# Reading a minibinder interface on the CG43867 PH domain

The target is the PH domain of the uncharacterized Drosophila melanogaster protein CG43867.

Target sequence: KPTVQGWVTKVKNGHPKKCWCVLLGKMFLYFKAPAETNPLGQINMRDARVEEVEHVSDSDSEEREDAAQDQARLTVAIYPAHQGPTYLILSGKPERDNWLYHLTVVSG

Starting binder sequence: EEDTYEDDDSLEALLIRLEELRDNLAWARGVLAEFEREGTASPFMVQLVKNLIPIFKRNIARTKRKIAAQ

Here is the predicted structure of the unmutated complex.
Amino acid sequence: KPTVQGWVTKVKNGHPKKCWCVLLGKMFLYFKAPAETNPLGQINMRDARVEEVEHVSDSDSEEREDAAQDQARLTVAIYPAHQGPTYLILSGKPERDNWLYHLTVVSG
Amino acid sequence: EEDTYEDDDSLEALLIRLEELRDNLAWARGVLAEFEREGTASPFMVQLVKNLIPIFKRNIARTKRKIAAQ
């Protein structure tokens, strides 16, 4: 019934937390674990923007630059109305692309 | 961040937040009614949506109190 679900590293205000995330209709929900029915929180996607993360080079190291770009490819940015960004970091590109697509479809 | 907004407690922001919360509550009630009409949703999904309703109600009440304090 959920459009997409899975473990996601959610970052808000620089604070990463690994959450079980569920997209149900327009509602992005996050939980402490998959069996939980009481969410840690939610974001109504109707009035949010969803974007890819752009990596801007600021390093002299090719190795650090490659790692930063790889992480950006695994990240989705959510901009809820009247709030700063929430970043979702996925474990792989297919998962990230799937979340990005479905979140974009339901967002305003 | 967990169903919270940034600390913008202007009257305009509070009214927008209240409208969004009322829409969220209506959505959750609609999803639950659909689950009950069809009878095909898992008990887990039913309970998940049921738990959202008191959360939205509490947040509506809190937002109304902030508006009244303006």

Every structure and every verdict on binding here is computed, not measured in an experiment.

## The two helices and the N-terminal loop

The starting binder is the template until a candidate outranks it. Its loop residue Glu6 touches target His82 and Gln83, while Trp27 in helix 1 lies against target Leu24 and Met27. What follows from Glu6 to Lys with Trp27 to Leu?

Prediction: The modelled interface deteriorates, and no reliable pose emerges. Charge reversal or loss of the large ring could be responsible.

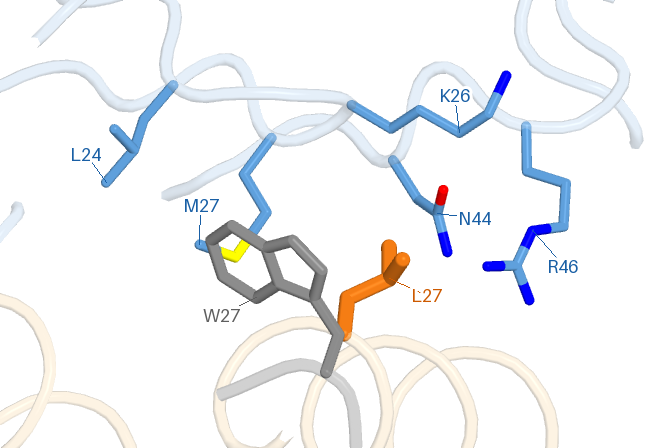
Trp27 to Leu near target Leu24 and Met27, with the old side chain gray, the new one orange and target residues blue. These views use one predicted model apiece and draw its polar contacts as dashes; the text counts only contacts that most of the models share.

What about Trp27 to Asp alone, facing the same target leucine and methionine?

Prediction: This candidate scores below the template and cannot be placed confidently. A small, charged side chain probably covers that nonpolar patch poorly.

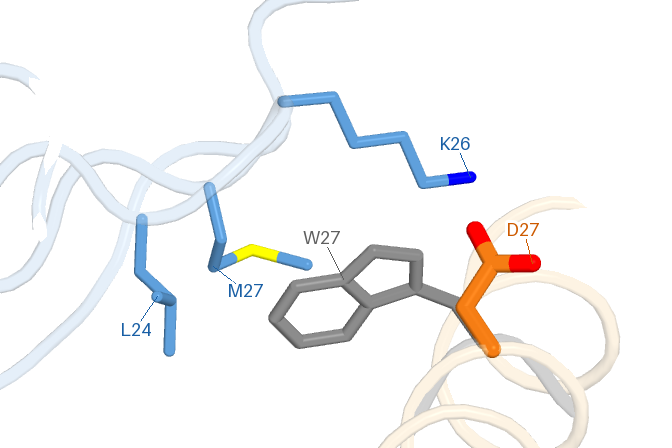
Trp27 to Asp, laid onto the template's pose beside target Leu24, Lys26 and Met27.

In helix 1, Ile16 touches target His82, while Asn24 contacts target Met27 and hydrogen-bonds to target Asn44. How do Ile16 to Glu and Asn24 to Asp fare together?

Prediction: They score about level with the template, which stays. Glu16 hydrogen-bonds to target His82, Asp24 keeps the old contacts, and binder Tyr5 meets target Lys12. Retaining the same partners may explain the tie.

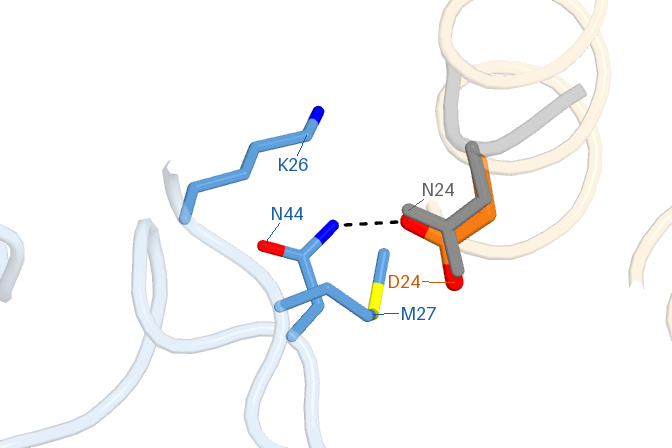
Asn24 to Asp beside target Lys26, Met27 and Asn44.

Glu20 in helix 1 sits near the like-charged target Asp47. Asn51 in helix 2 hydrogen-bonds to target Thr37, including its backbone, and Asn38. What do Glu20 to Asn and Asn51 to Leu bring?

Prediction: The pair is computed to be strongly unfavorable, with no dependable pose. Leucine's side chain cannot form hydrogen bonds, which may outweigh any relief of repulsion, though neither substitution is tested alone.

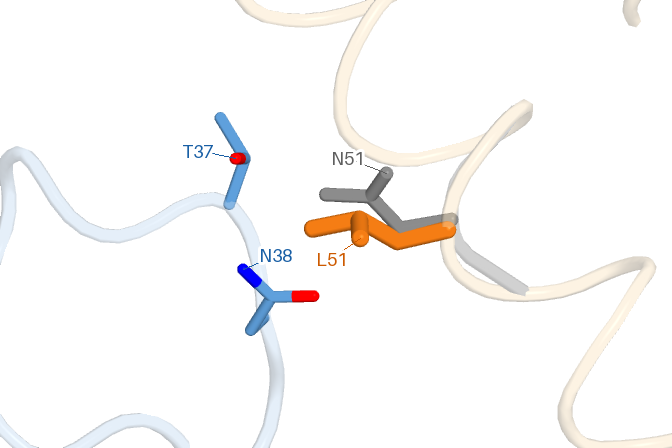
Asn51 to Leu, laid onto the template's pose by target Thr37 and Asn38.

Phe35 in helix 1 rests on target Lys1, and Ile55 in helix 2 on target Pro39. How does Phe35 to Glu with Ile55 to Tyr compare?

Prediction: It scores below the template, and its placement is uncertain. Lost aromatic packing or crowding by tyrosine might be the cause.

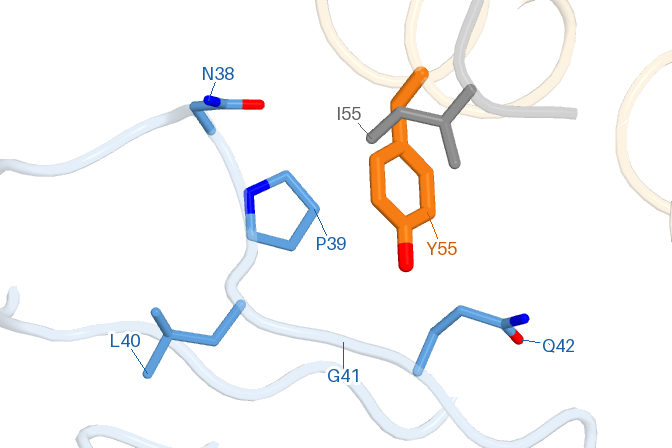
Ile55 to Tyr near target Asn38, Pro39 and Gln42.

Asp23 in helix 1 forms a salt bridge with target Arg46, and Met45 in helix 2 nestles against target Pro2 and Leu24. What happens with Asp23 to Gln and Met45 to Arg?

Prediction: The modelled interface deteriorates, leaving no trustworthy pose. Removing a charge pair and putting charge on a nonpolar patch are both plausible costs.

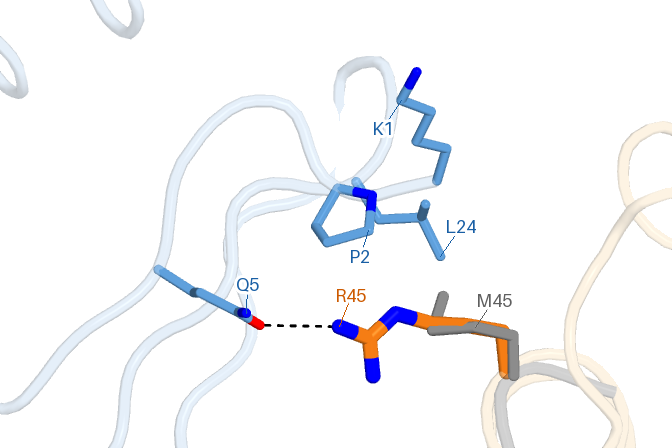
Met45 to Arg near target Pro2 and Leu24.

At the binder's N-terminus, Glu1 pairs with target Lys10 and touches target Lys12. Does Glu1 to Asp matter?

Prediction: The substitution is computed to be roughly neutral. Asp1 holds no steady contact, suggesting that the terminal salt bridge contributes little.

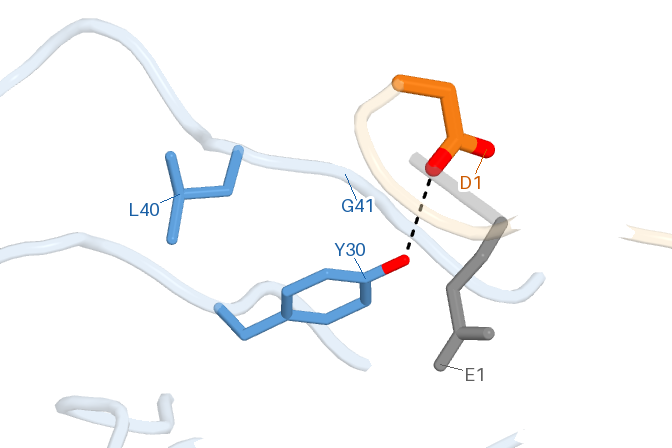
Glu1 to Asp near target Tyr30, Leu40 and Gly41, with the old binder laid onto the new pose.

What does Asn24 to Asp do by itself, where helix 1 meets target Met27 and Asn44?

Prediction: The modelled interface holds steady. Aspartate preserves the packing and the hydrogen bond, probably because its shape resembles asparagine's.

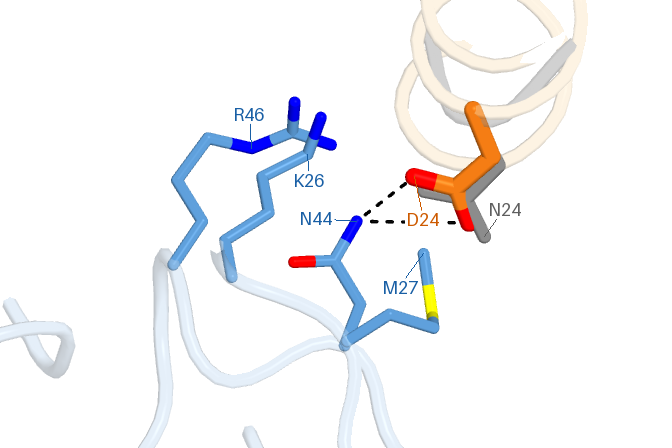
Asn24 to Asp among target Lys26, Met27, Asn44 and Arg46.

## Helix 2 and the N-terminal loop

Leu52 in helix 2 sits against target Leu29 and Pro39. How is Leu52 to Phe received?

Prediction: The candidate scores far below the template, without a credible pose. Both side chains are hydrophobic, so the ring's size or shape is the likely problem.

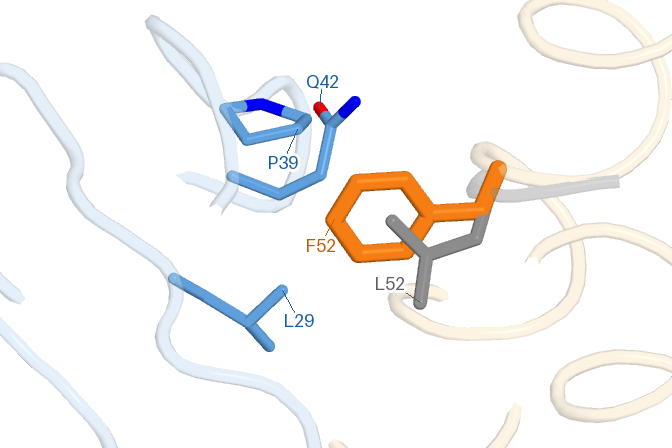
Leu52 to Phe beside target Leu29, Pro39 and Gln42.

One turn away, Leu48 touches target Phe31 and Thr37. What comes of Leu48 to Ile?

Prediction: The modelled interface improves, and this candidate becomes the template. Ile48 has the same partners, so the contacts do not explain the gain. Branching nearer the backbone may fit this surface better.

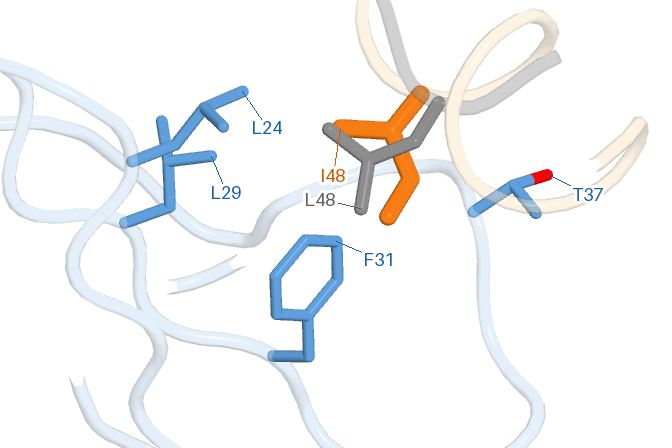
Leu48 to Ile near target Phe31 and Thr37.

In this template, loop residue Asp3 forms a salt bridge with target Lys17 and leans on target Tyr30. What is the effect of Asp3 to Thr?

Prediction: It scores about the same and is not kept. Thr3 only grazes target Gln42, but binder Asp23 gains a salt bridge to target Lys26 and binder Asn24 packs against target Asn44, perhaps compensating.

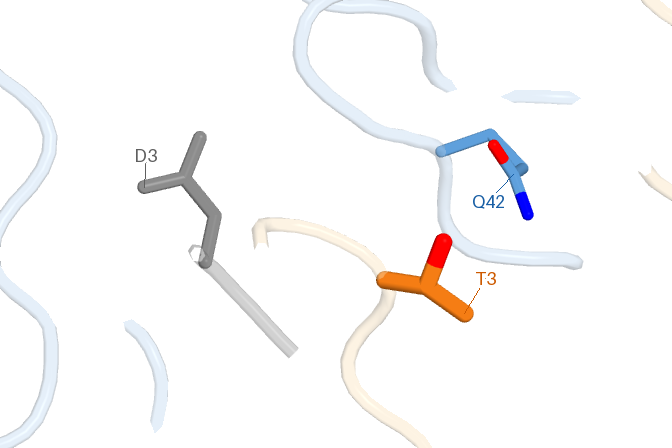
Asp3 to Thr near target Gln42, with the old binder laid onto the new pose.

Phe44 in helix 2 lies along the target loop at Ala35, Glu36 and Thr37. How does Phe44 to His fare?

Prediction: The substitution is computed to be favorable and is carried forward. The pose shifts, and His44 hydrogen-bonds to the backbone of target Pro34 and Glu36 while still touching target Ala35 and Thr37. A polar ring seems well suited to exposed backbone. Binder Glu2 also gains a salt bridge to target Lys10 and a hydrogen bond to target Tyr30.

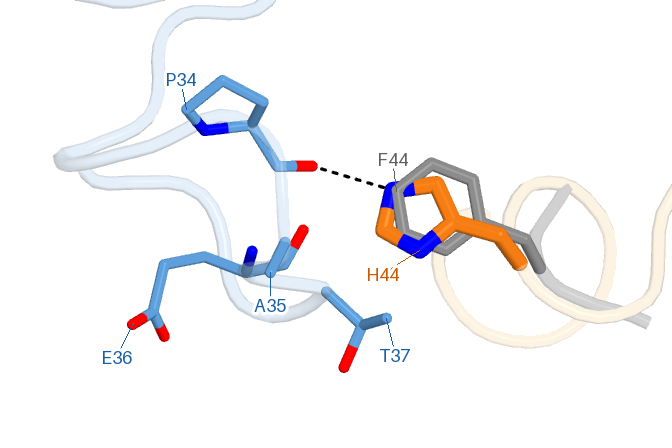
Phe44 to His beside target Pro34, Ala35, Glu36 and Thr37.

Binder Glu1 now just brushes target Leu40. What does Glu1 to Asp do in this setting?

Prediction: The result is essentially a tie, and Glu1 stays. Asp1 again finds no lasting partner, as expected of a loosely held terminus.

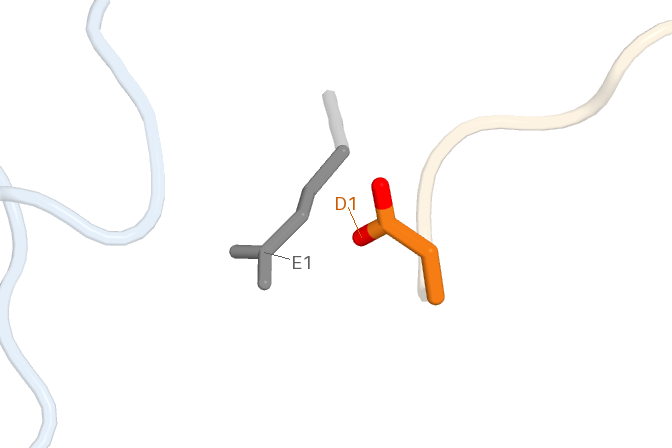
Glu1 to Asp, with the old binder laid onto the new pose and no target residue close enough to draw.

## Around target Gln42, Asn44 and Arg46, and the binder's loop

Glu34 in helix 1 has no steady target contact, while Phe56 in helix 2 rests on target Gln42. What results from Glu34 to Lys with Phe56 to Leu?

Prediction: The modelled interface deteriorates sharply. Lys34 approaches the like-charged target Lys1, and Leu56 scarcely reaches target Gln42. Despite some new packing elsewhere, binder Glu2 loses its bonds to the target, and His44 loses its hydrogen bond to target Glu36. Repulsion and reduced packing may both contribute.

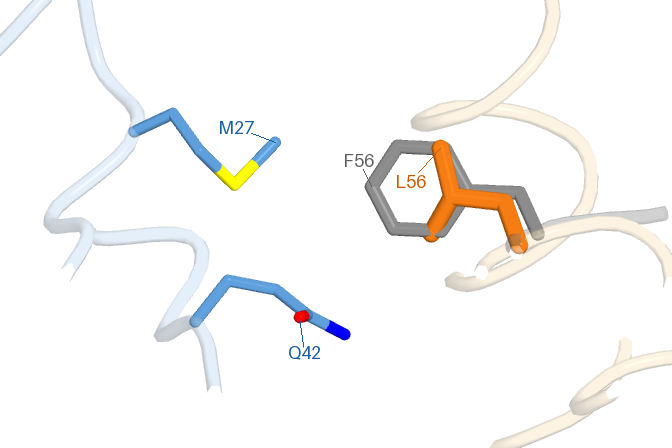
Phe56 to Leu near target Met27 and Gln42.

Binder Asn24 still touches target Met27 and hydrogen-bonds to target Asn44. What if it is lengthened, Asn24 to Gln?

Prediction: The candidate is on a par with the template and is set aside. Gln24 touches both partners without the hydrogen bond, suggesting that this bond is dispensable. Binder Glu2 loses its bonds too, and Ile16 leaves target His82.

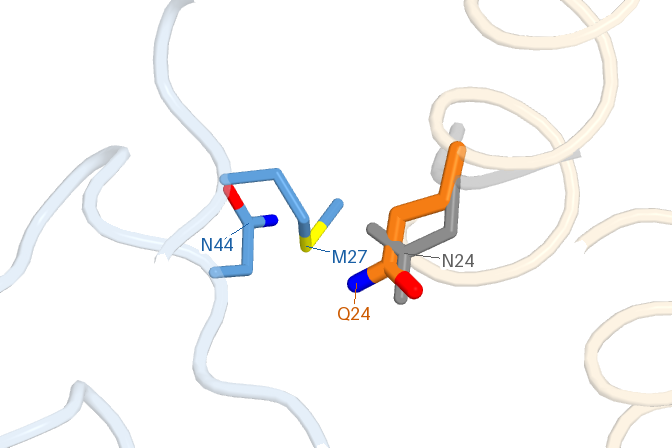
Asn24 to Gln beside target Met27 and Asn44.

Neither Glu6 in the loop nor Glu19 in helix 1 steadily contacts the target in this template. What about Glu6 to Asp with Glu19 to Asp?

Prediction: The pair scores above the template, and both substitutions are kept. Asp6 remains unengaged, whereas Asp19 forms a salt bridge with target Arg46, and binder Glu20 settles against target Asn44. The new bridge is a plausible reason, but no candidate isolates it.

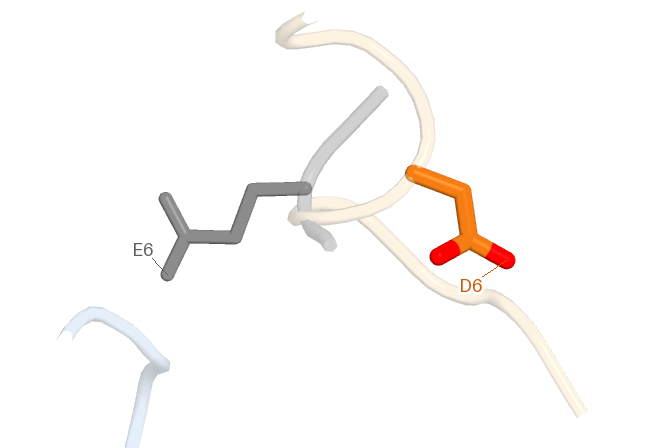
Glu6 to Asp, with the old binder laid onto the new pose and no target residue within drawing range.

Next door in helix 1, Glu20 now touches target Asn44. How does Glu20 to Asp turn out?

Prediction: This shortening is computed to be unfavorable. Asp20 gains a salt bridge to target Arg46 and a hydrogen bond to target His82, but binder Asp19 loses its own bridge. The neighboring acids may compete for one arginine.

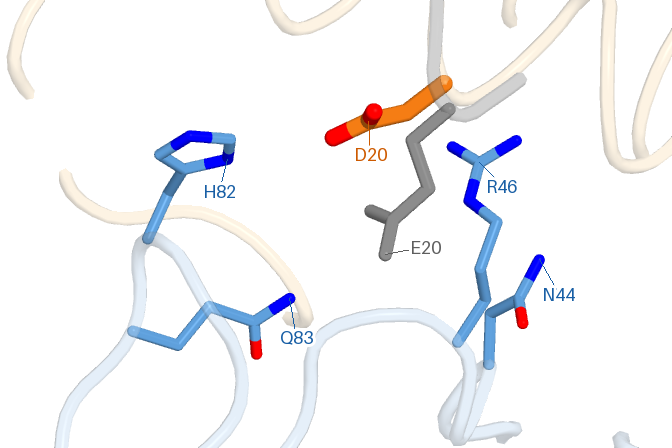
Glu20 to Asp among target Asn44, Arg46, His82 and Gln83.

Thr4 in the binder's loop lightly touches target Asn13. What does Thr4 to Pro change?

Prediction: The modelled interface is about as good as before, so Thr4 stays. Pro4 merely skims target Gln83, and the position is probably too peripheral to matter much.

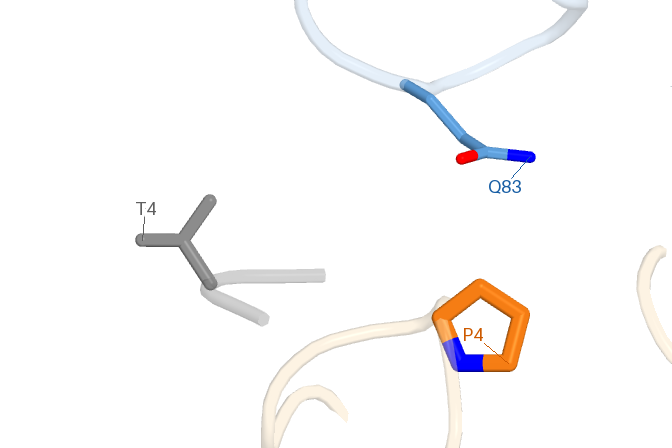
Thr4 to Pro near target Gln83, with the old binder laid onto the new pose.

## The whole interface

The best design combines Glu6 to Asp, Glu19 to Asp, Phe44 to His and Leu48 to Ile. It scores far above the start, with a confidently predicted interface.

Final binder sequence: EEDTYDDDDSLEALLIRLDELRDNLAWARGVLAEFEREGTASPHMVQIVKNLIPIFKRNIARTKRKIAAQ

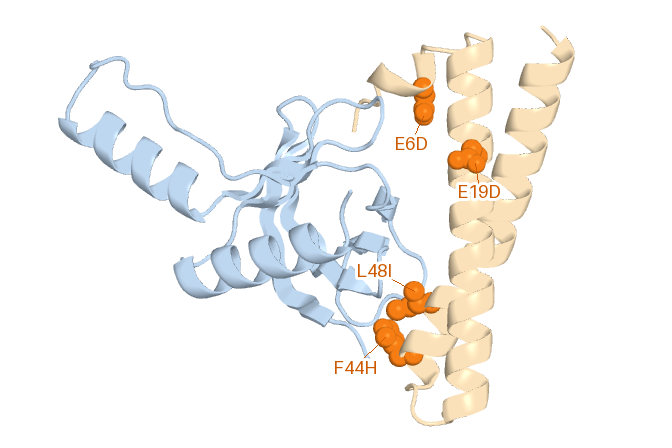
The final complex, with the target pale blue, the binder pale orange and side chains that differ from the start as orange spheres.

The predictions favor a closely fitted hydrophobic center: binder Trp27 on target Leu24 and Met27, Ile48 on target Phe31, and Leu52 on target Leu29 and Pro39. Binder Phe35, Met45 and Phe56 extend the packing, though each is varied only alongside another position.

Along target Pro34 to Asn38, they favor hydrogen-bonding side chains, namely binder His44 and probably Asn51. Near target Arg46 and Lys26, acids at binder positions 19 and 23 appear useful, with glutamate preferred over aspartate at 20. Binder position 24 accepts Asn, Asp or Gln, and positions 1, 3 and 4 tolerate the substitutions tried.

The predictions argue against a small acid at binder position 27 and a bulky ring at 52. Less certainly, they discourage removing the polar group at 51 or adding positive charge at 6, 34 or 45.